Scientist: The target is endoribonuclease L-PSP from Desulfovibrionaceae: MEFINSPECSEVIGPYSHCVKAGNTYYICGQVPFHPVSGQVVGATIKEQAFQTLFNLKLVLDAAGLDITDIAKTTVFLTSMDDFNDFNEVYAEFMGDHRPARLCLGASEIAHGCLLEMDAVAYKE

The starting nanobody, numbered sequentially along its chain, is: QLQLVESGGGLVQAGGSMRLSCAASRNIIYVIVGWHRQAPGKQRELVAKIRDGITLYADSVKGRFTISRDNTKNTVYLQMNSLKVEDTAVYYCAAYDWRINKYYWGQGTQVTVSS

Predicted starting complex, target first:
């Protein structure tokens, strides 16, 4: 297996990698709306936090040599399902015509008071 | 060190279209670029921003405005359709270098929408 970390992000401070490549399958860790350098939460609204979270996901995709169209599955947690439509608007712009499998659920709490966290699984032959 | 020059502003009738351009003096790959506007007597507000295909629009312009960029020309664009009188403002190109927490601003271009 190959363990991949983005050089654009602050150091990983736990027992995980940004991405693990196992064969042709890439497992991407949970992304939160942290500024990639300072680690502070960016944005007060779900739309701003979704933008930052997808920005961070793209940094990991870049480090792994992946495109957005290589994403096969996303898993999304929102602290309020009232935010779903606003989140989905930003997510839809990011995905364009791409349609990965998706799970989206409500969660009671996400680290540091974040409104969302999401991960992804990608595949590239 | 990064210079931004806006163009394309002017007078347009309500319902019309206009395209703003912002030329950057160097590579903008590592920055978040966007457009802000300031109407008379109001605070400057975000209109749209983009990084690597990830976009965010203000609610007031969603569905009417489209931000895009051409990295080979170091240029960012704002296509404005279905313009309304309330879109009248000075439009500023902005770049945010998140690596050093630094903003760069253009001088602004006036957009005036007449009824």
């Amino acid at each position: 297996m190959e363990f991949i970390n983005s050089p654009e992000c602050s150091e990983v401070i736990g027992p995980y990698s940004h991405c693990v490549k196992a064969g042709n399958t890439y497992y991407i860790c949970g992304q939160v709306p942290f500024h990639p350098v300072s680690g502070q939460v960016v944005g007060a609204t779900i739309k701003e936090q979704a933008f930052q979270t997808l920005f961070n996901l793209k940094l990991v995709l870049d480090a792994a040599g992946l495109d957005i169209t290589d994403i096969a599955k996303t898993t999304v947690f929102l602290t309020s399902m009232d935010d779903f439509n606003d989140f989905n608007e930003v997510y839809a712009e990011f995905m364009g015509d791409h349609r990965p499998a998706r799970l989206c659920l409500g969660a009671s709490e996400i680290a540091h008071g974040c409104l969302l966290e999401m991960d992804a699984v990608a595949y590239k032959e | 060190q990064l210079q931004l020059v806006e163009s394309g502003g002017g007078l347009v009738q309500a319902g019309g279209s206009m395209r703003l351009s912002c030329a950057a003096s160097r590579n903008i790959i590592y920055v978040i670029v966007g457009w802000h506007r300031q109407a008379p007597g109001k605070q400057r507000e975000l209109v749209a921003k983009i990084r690597d295909g990830i976009t965010l629009y203000a609610d007031s312009v969603k569905g009417r405005f489209t931000i895009s960029r051409d990295n080979t020309k170091n240029t960012v664009y704002l296509q404005m359709n279905s313009l309304k009188v309330e879109d009248t403002a000075v439009y500023y190109c902005a770049a945010y270098d998140w690596r050093i927490n630094k903003y760069y601003w253009g001088q602004g271009t006036q957009v005036t929408v007449s009824s």

Colleague: Every structure and effect described here is computationally predicted, not measured.

Scientist: In the binder's CDR2, Ile54 rests against the target's Phe51, Leu54, Phe55 and Phe94. In which direction does I54L push predicted binding?

Colleague: Upward, so this mutant becomes the running best. Leucine keeps the same partners, while binder Asp52 stops touching target Lys58. Leucine's branching may suit this hydrophobic patch better, though the contacts don't show why.

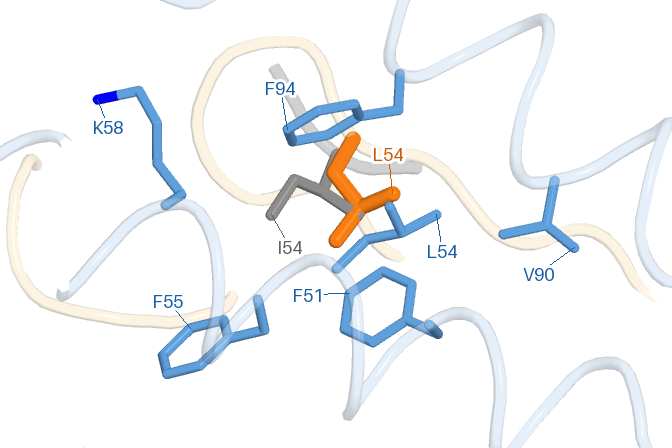
I54L, with the old side chain gray, the new one orange, and target residues including Phe51, Leu54, Phe55 and Phe94 blue. The close-ups each come from a single predicted structure, whose polar contacts are dashed; the text goes by what most predictions agree on, which may be fewer bonds.

Scientist: Binder Arg51, also in CDR2, lies against target Phe55, near the positive Lys58. Is R51F expected to be favourable or unfavourable for binding?

Colleague: Favourable, and it is carried forward. Phenylalanine still meets target Phe55, probably offering better aromatic packing while removing a charge repulsion.

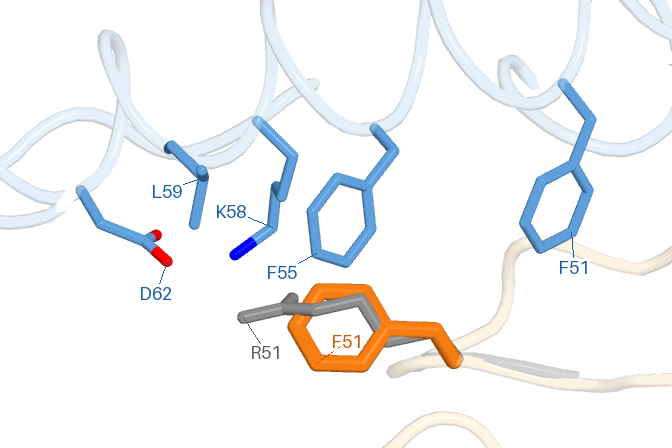
R51F beside target Phe51, Phe55, Lys58, Leu59 and Asp62.

Scientist: Tyr30 in CDR1 has no consistent contact with the target. Is Y30R likely to reinforce the interaction?

Colleague: Yes, it is predicted to, and it joins I54L and R51F in the running best. Arginine forms salt bridges with target Glu8 and Asp62, which apparently outweigh the nearby positive Lys58. Binder Trp98 also gains a hydrogen bond to the backbone of target Glu8.

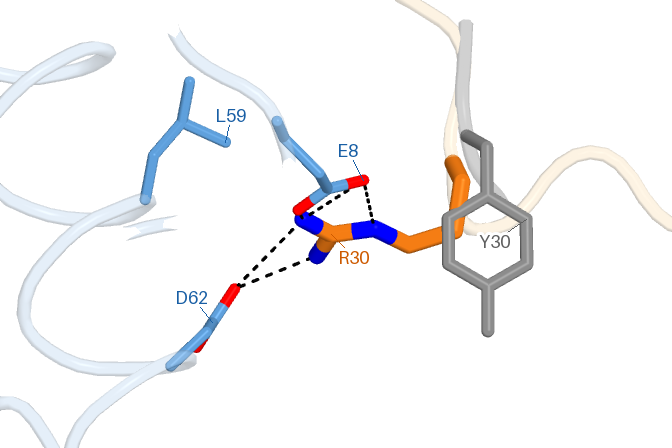
Y30R with target Glu8, Leu59 and Asp62.

Scientist: Gly53 in CDR2 just grazes target Glu93. Which way does G53H move modelled binding?

Colleague: It stays about level, so glycine remains. Histidine only brushes target Ile68, Glu93 and Phe94, probably too lightly to matter.

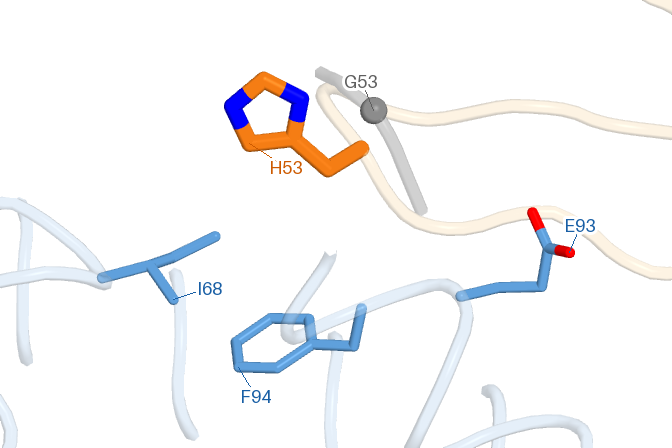
G53H near target Ile68, Glu93 and Phe94.

Scientist: Leu56 in CDR2 sits against target Lys47, Glu48 and Phe51. Is L56S favourable or unfavourable?

Colleague: Strongly unfavourable for predicted binding, so it is dropped. Serine keeps only the contact with target Phe51. It seems too small and polar to cover this stretch of helix.

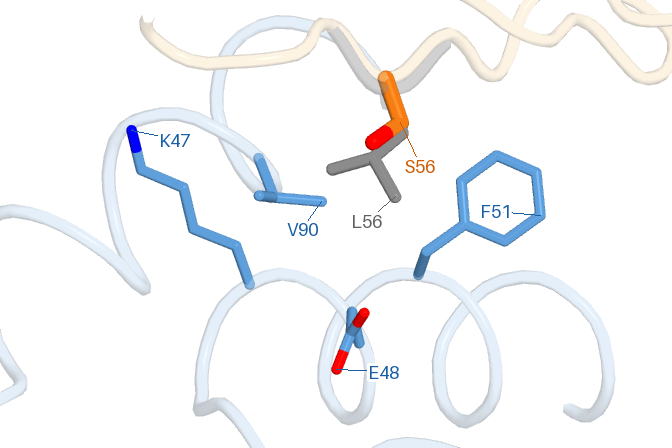
L56S with target Lys47, Glu48, Phe51 and Val90.

Scientist: Lys49 in CDR2 also leans on target Phe51. Is the interaction likely to be reinforced by K49L?

Colleague: No, it is predicted to be undermined, and lysine stays. Leucine still touches that ring. The lost charge may matter, since lysine pairs with target Glu48 in the starting design, but that salt bridge isn't seen in the running best.

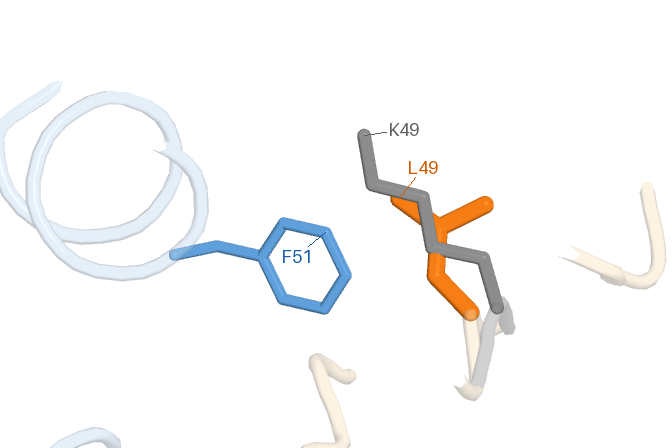
K49L next to target Phe51.

Scientist: Trp98 in CDR3 contacts target Glu8, Pro36, Phe55 and Leu59, and hydrogen-bonds to the Glu8 backbone. In which direction does W98N push computed binding?

Colleague: Steeply downward, so tryptophan is kept. Asparagine retains the hydrogen bond but packs against only target Pro36 and Phe55. Contacts shift elsewhere too: some packing is gained, but binder Asp52 and Asp59 lose their salt bridges to target Lys58 and Lys47, respectively. The large ring probably provides an anchor that a hydrogen bond alone cannot.

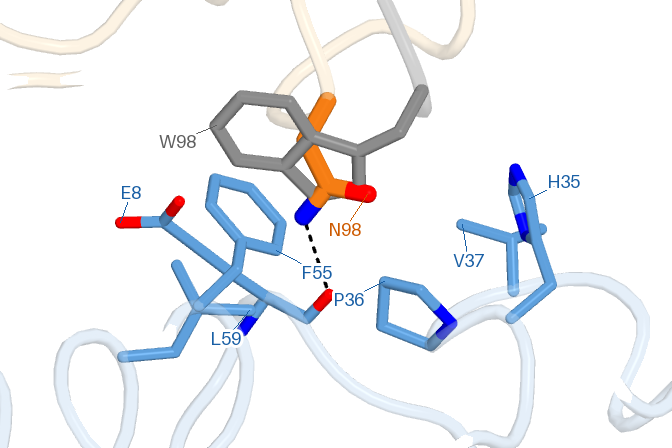
W98N among target Glu8, Pro36, Phe55, Leu59 and their neighbours.

Scientist: Thr55 in CDR2 hydrogen-bonds to target Glu93. Would you call T55K favourable or unfavourable?

Colleague: Neither; it looks neutral in the prediction, and the running best is unchanged. Lysine loses the hydrogen bond and merely skims target Phe51, Val90 and Glu93, without forming a salt bridge. That suggests the hydrogen bond contributes little.

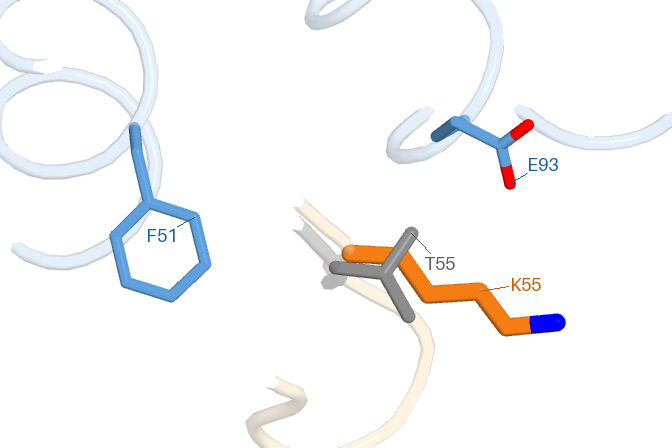
T55K beside target Phe51 and Glu93.

Scientist: Back to binder Leu56, which covers target Lys47, Glu48 and Phe51. Is L56I likely to strengthen the interaction?

Colleague: No, it is expected to weaken it greatly, so leucine stays. Isoleucine reaches the same residues, but binder Trp98 loses its hydrogen bond to target Glu8. Together with serine, this suggests that leucine's shape matters as well as its hydrophobicity, though the local contacts don't explain so large a drop.

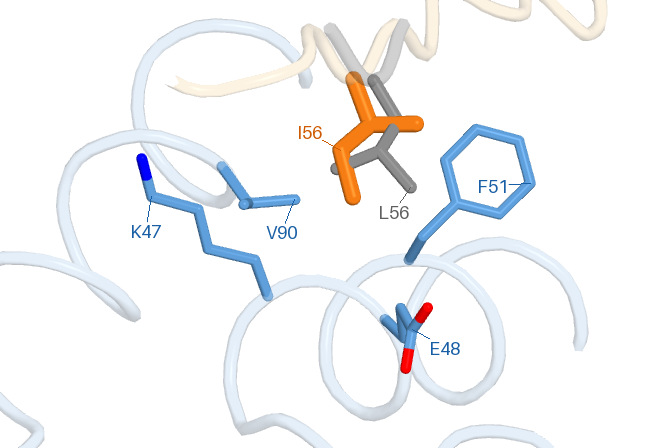
L56I with target Lys47, Glu48, Phe51 and Val90.

Scientist: Binder Trp98, again, spans target Glu8, Pro36, Phe55 and Leu59. Where does W98R send predicted binding?

Colleague: Far downward, and the mutant is set aside. It can't be placed reliably on the target, so its contacts are unknown. Presumably a flexible, charged side chain is, like asparagine, a poor substitute for a broad aromatic surface.

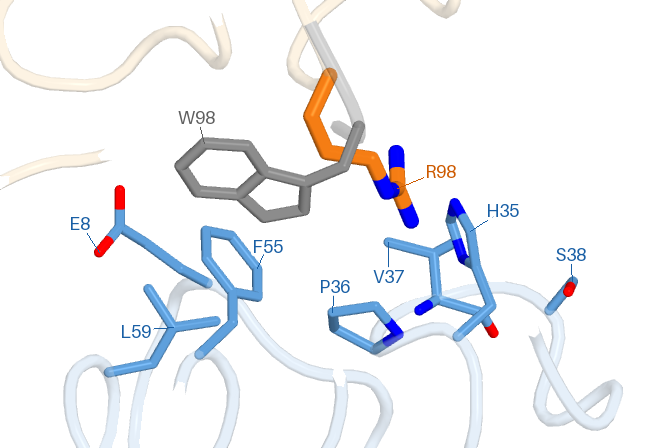
W98R laid onto the earlier design's pose, with target residues including Glu8, Pro36, Phe55 and Leu59.

Scientist: Binder Arg30 pairs with target Glu8 and Asp62. Does R30L come out favourable or unfavourable?

Colleague: Very unfavourable for modelled binding, so arginine remains. Leucine finds no lasting contact, and binder Trp98 loses its hydrogen bond. With tyrosine also faring worse than arginine, positive charge seems to be what suits this spot.

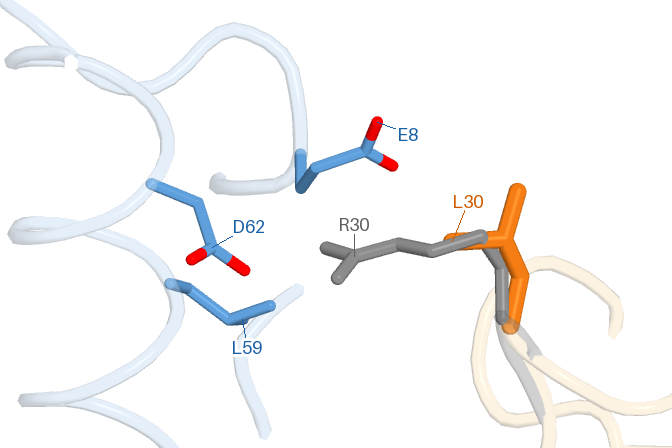
R30L near target Glu8, Leu59 and Asp62.

Scientist: Arg99 in CDR3 makes its own salt bridge to target Glu8. Is R99N likely to reinforce the interaction?

Colleague: No, the prediction is weaker binding, and arginine is retained. Asparagine makes only glancing contact with target Glu8 and Val37, and the hydrogen bond from binder Trp98 disappears. It probably lacks the reach and charge to hold that glutamate in place.

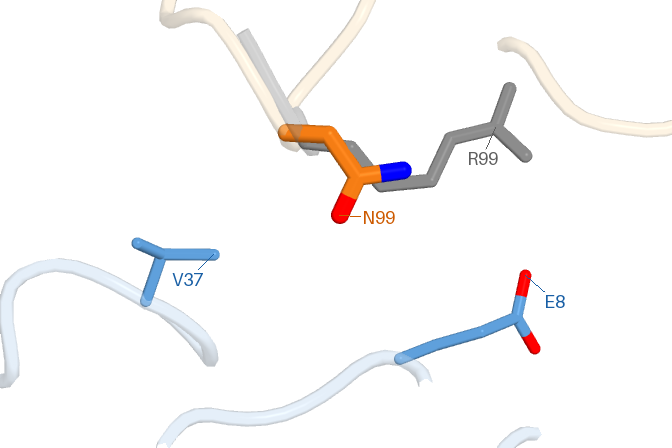
R99N with target Glu8 and Val37.

Scientist: The binder's own Phe51 now nestles against target Phe55 and Leu59. In which direction does F51M push computed binding?

Colleague: Sharply downward, so phenylalanine stays. Methionine touches target Phe55 but not Leu59, and binder Trp98 again loses its hydrogen bond. A rigid ring may fill this space better than flexible methionine or arginine.

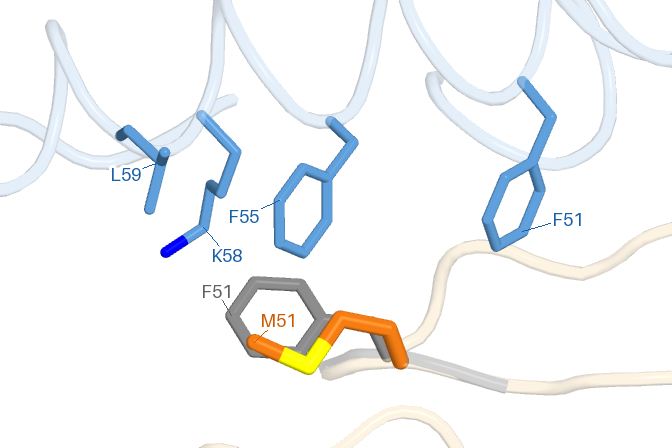
The binder's F51M beside target Phe51, Phe55, Lys58 and Leu59.

Scientist: Asp52 in CDR2 forms a salt bridge with target Lys58 but lies near the target's negative Asp62. Is D52N favourable or unfavourable?

Colleague: Highly unfavourable, by prediction, and it isn't kept. Asparagine holds no stable target contact. Binder Arg30 also loses its bridge to target Asp62, and binder Trp98 its hydrogen bond. Since the size hardly changes, the missing charge is the likely cause.

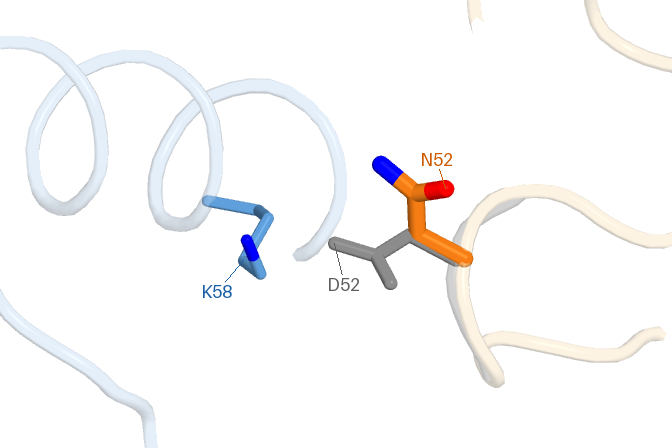
D52N next to target Lys58.

Scientist: D52L replaces that same partner of target Lys58 with a hydrophobic residue. Is the interaction likely to be reinforced?

Colleague: No, it is predicted to be severely undermined, so aspartate remains. Leucine scarcely reaches target Lys58, and binder Trp98's hydrogen bond is lost. Hydrophobic bulk apparently cannot replace the charge pair.

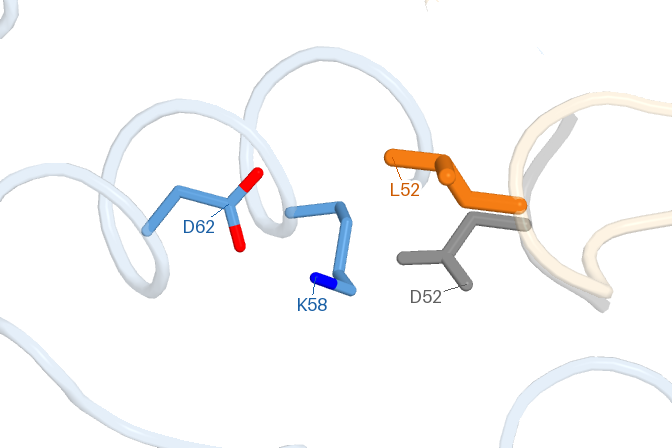
D52L with target Lys58 and Asp62.

Scientist: F51G removes the binder ring that contacts target Phe55 and Leu59. Which way does predicted binding go?

Colleague: Downward, and the running best stands. Glycine only grazes target Phe51. Binder Trp98 picks up target Val37 but loses its hydrogen bond, and binder Arg30 loses its bridge to target Asp62. This again points to the ring's value, though the contacts don't clearly explain why glycine costs less than methionine.

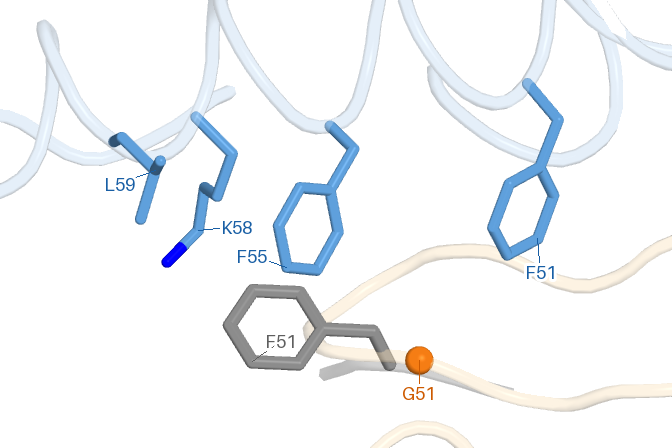
The binder's F51G beside target Phe51, Phe55, Lys58 and Leu59.

Scientist: Which design is best overall?

Colleague: I54L+R51F+Y30R, which is predicted to bind far better than the start and has a confidently modelled interface: QLQLVESGGGLVQAGGSMRLSCAASRNIIRVIVGWHRQAPGKQRELVAKIFDGLTLYADSVKGRFTISRDNTKNTVYLQMNSLKVEDTAVYYCAAYDWRINKYYWGQGTQVTVSS

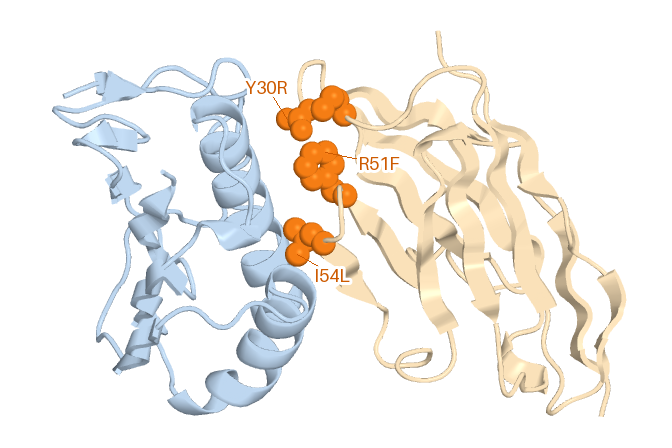
The whole final complex, with the target pale blue, the binder pale orange, and the side chains changed by I54L+R51F+Y30R as orange spheres.

Scientist: So what does this target want from a binder?

Colleague: The predictions favour closely fitted hydrophobic side chains over the target's helical patch of Phe51, Phe55 and Leu59. On the binder, that means phenylalanine at 51, leucine at 54 and 56, and tryptophan at 98. Around that core they favour complementary charges: binder Arg30 facing target Glu8 and Asp62, binder Arg99 facing target Glu8, and binder Asp52 facing target Lys58. Lysine is also preferred to leucine at binder position 49, while positions 53 and 55 each tolerate the one substitution tried.

They argue against neutralising those charges, replacing the aromatic rings or shrinking binder Leu56. They also warn against treating hydrophobic residues as interchangeable: at both 54 and 56, isoleucine touches the same target residues as leucine, yet is expected to bind less well.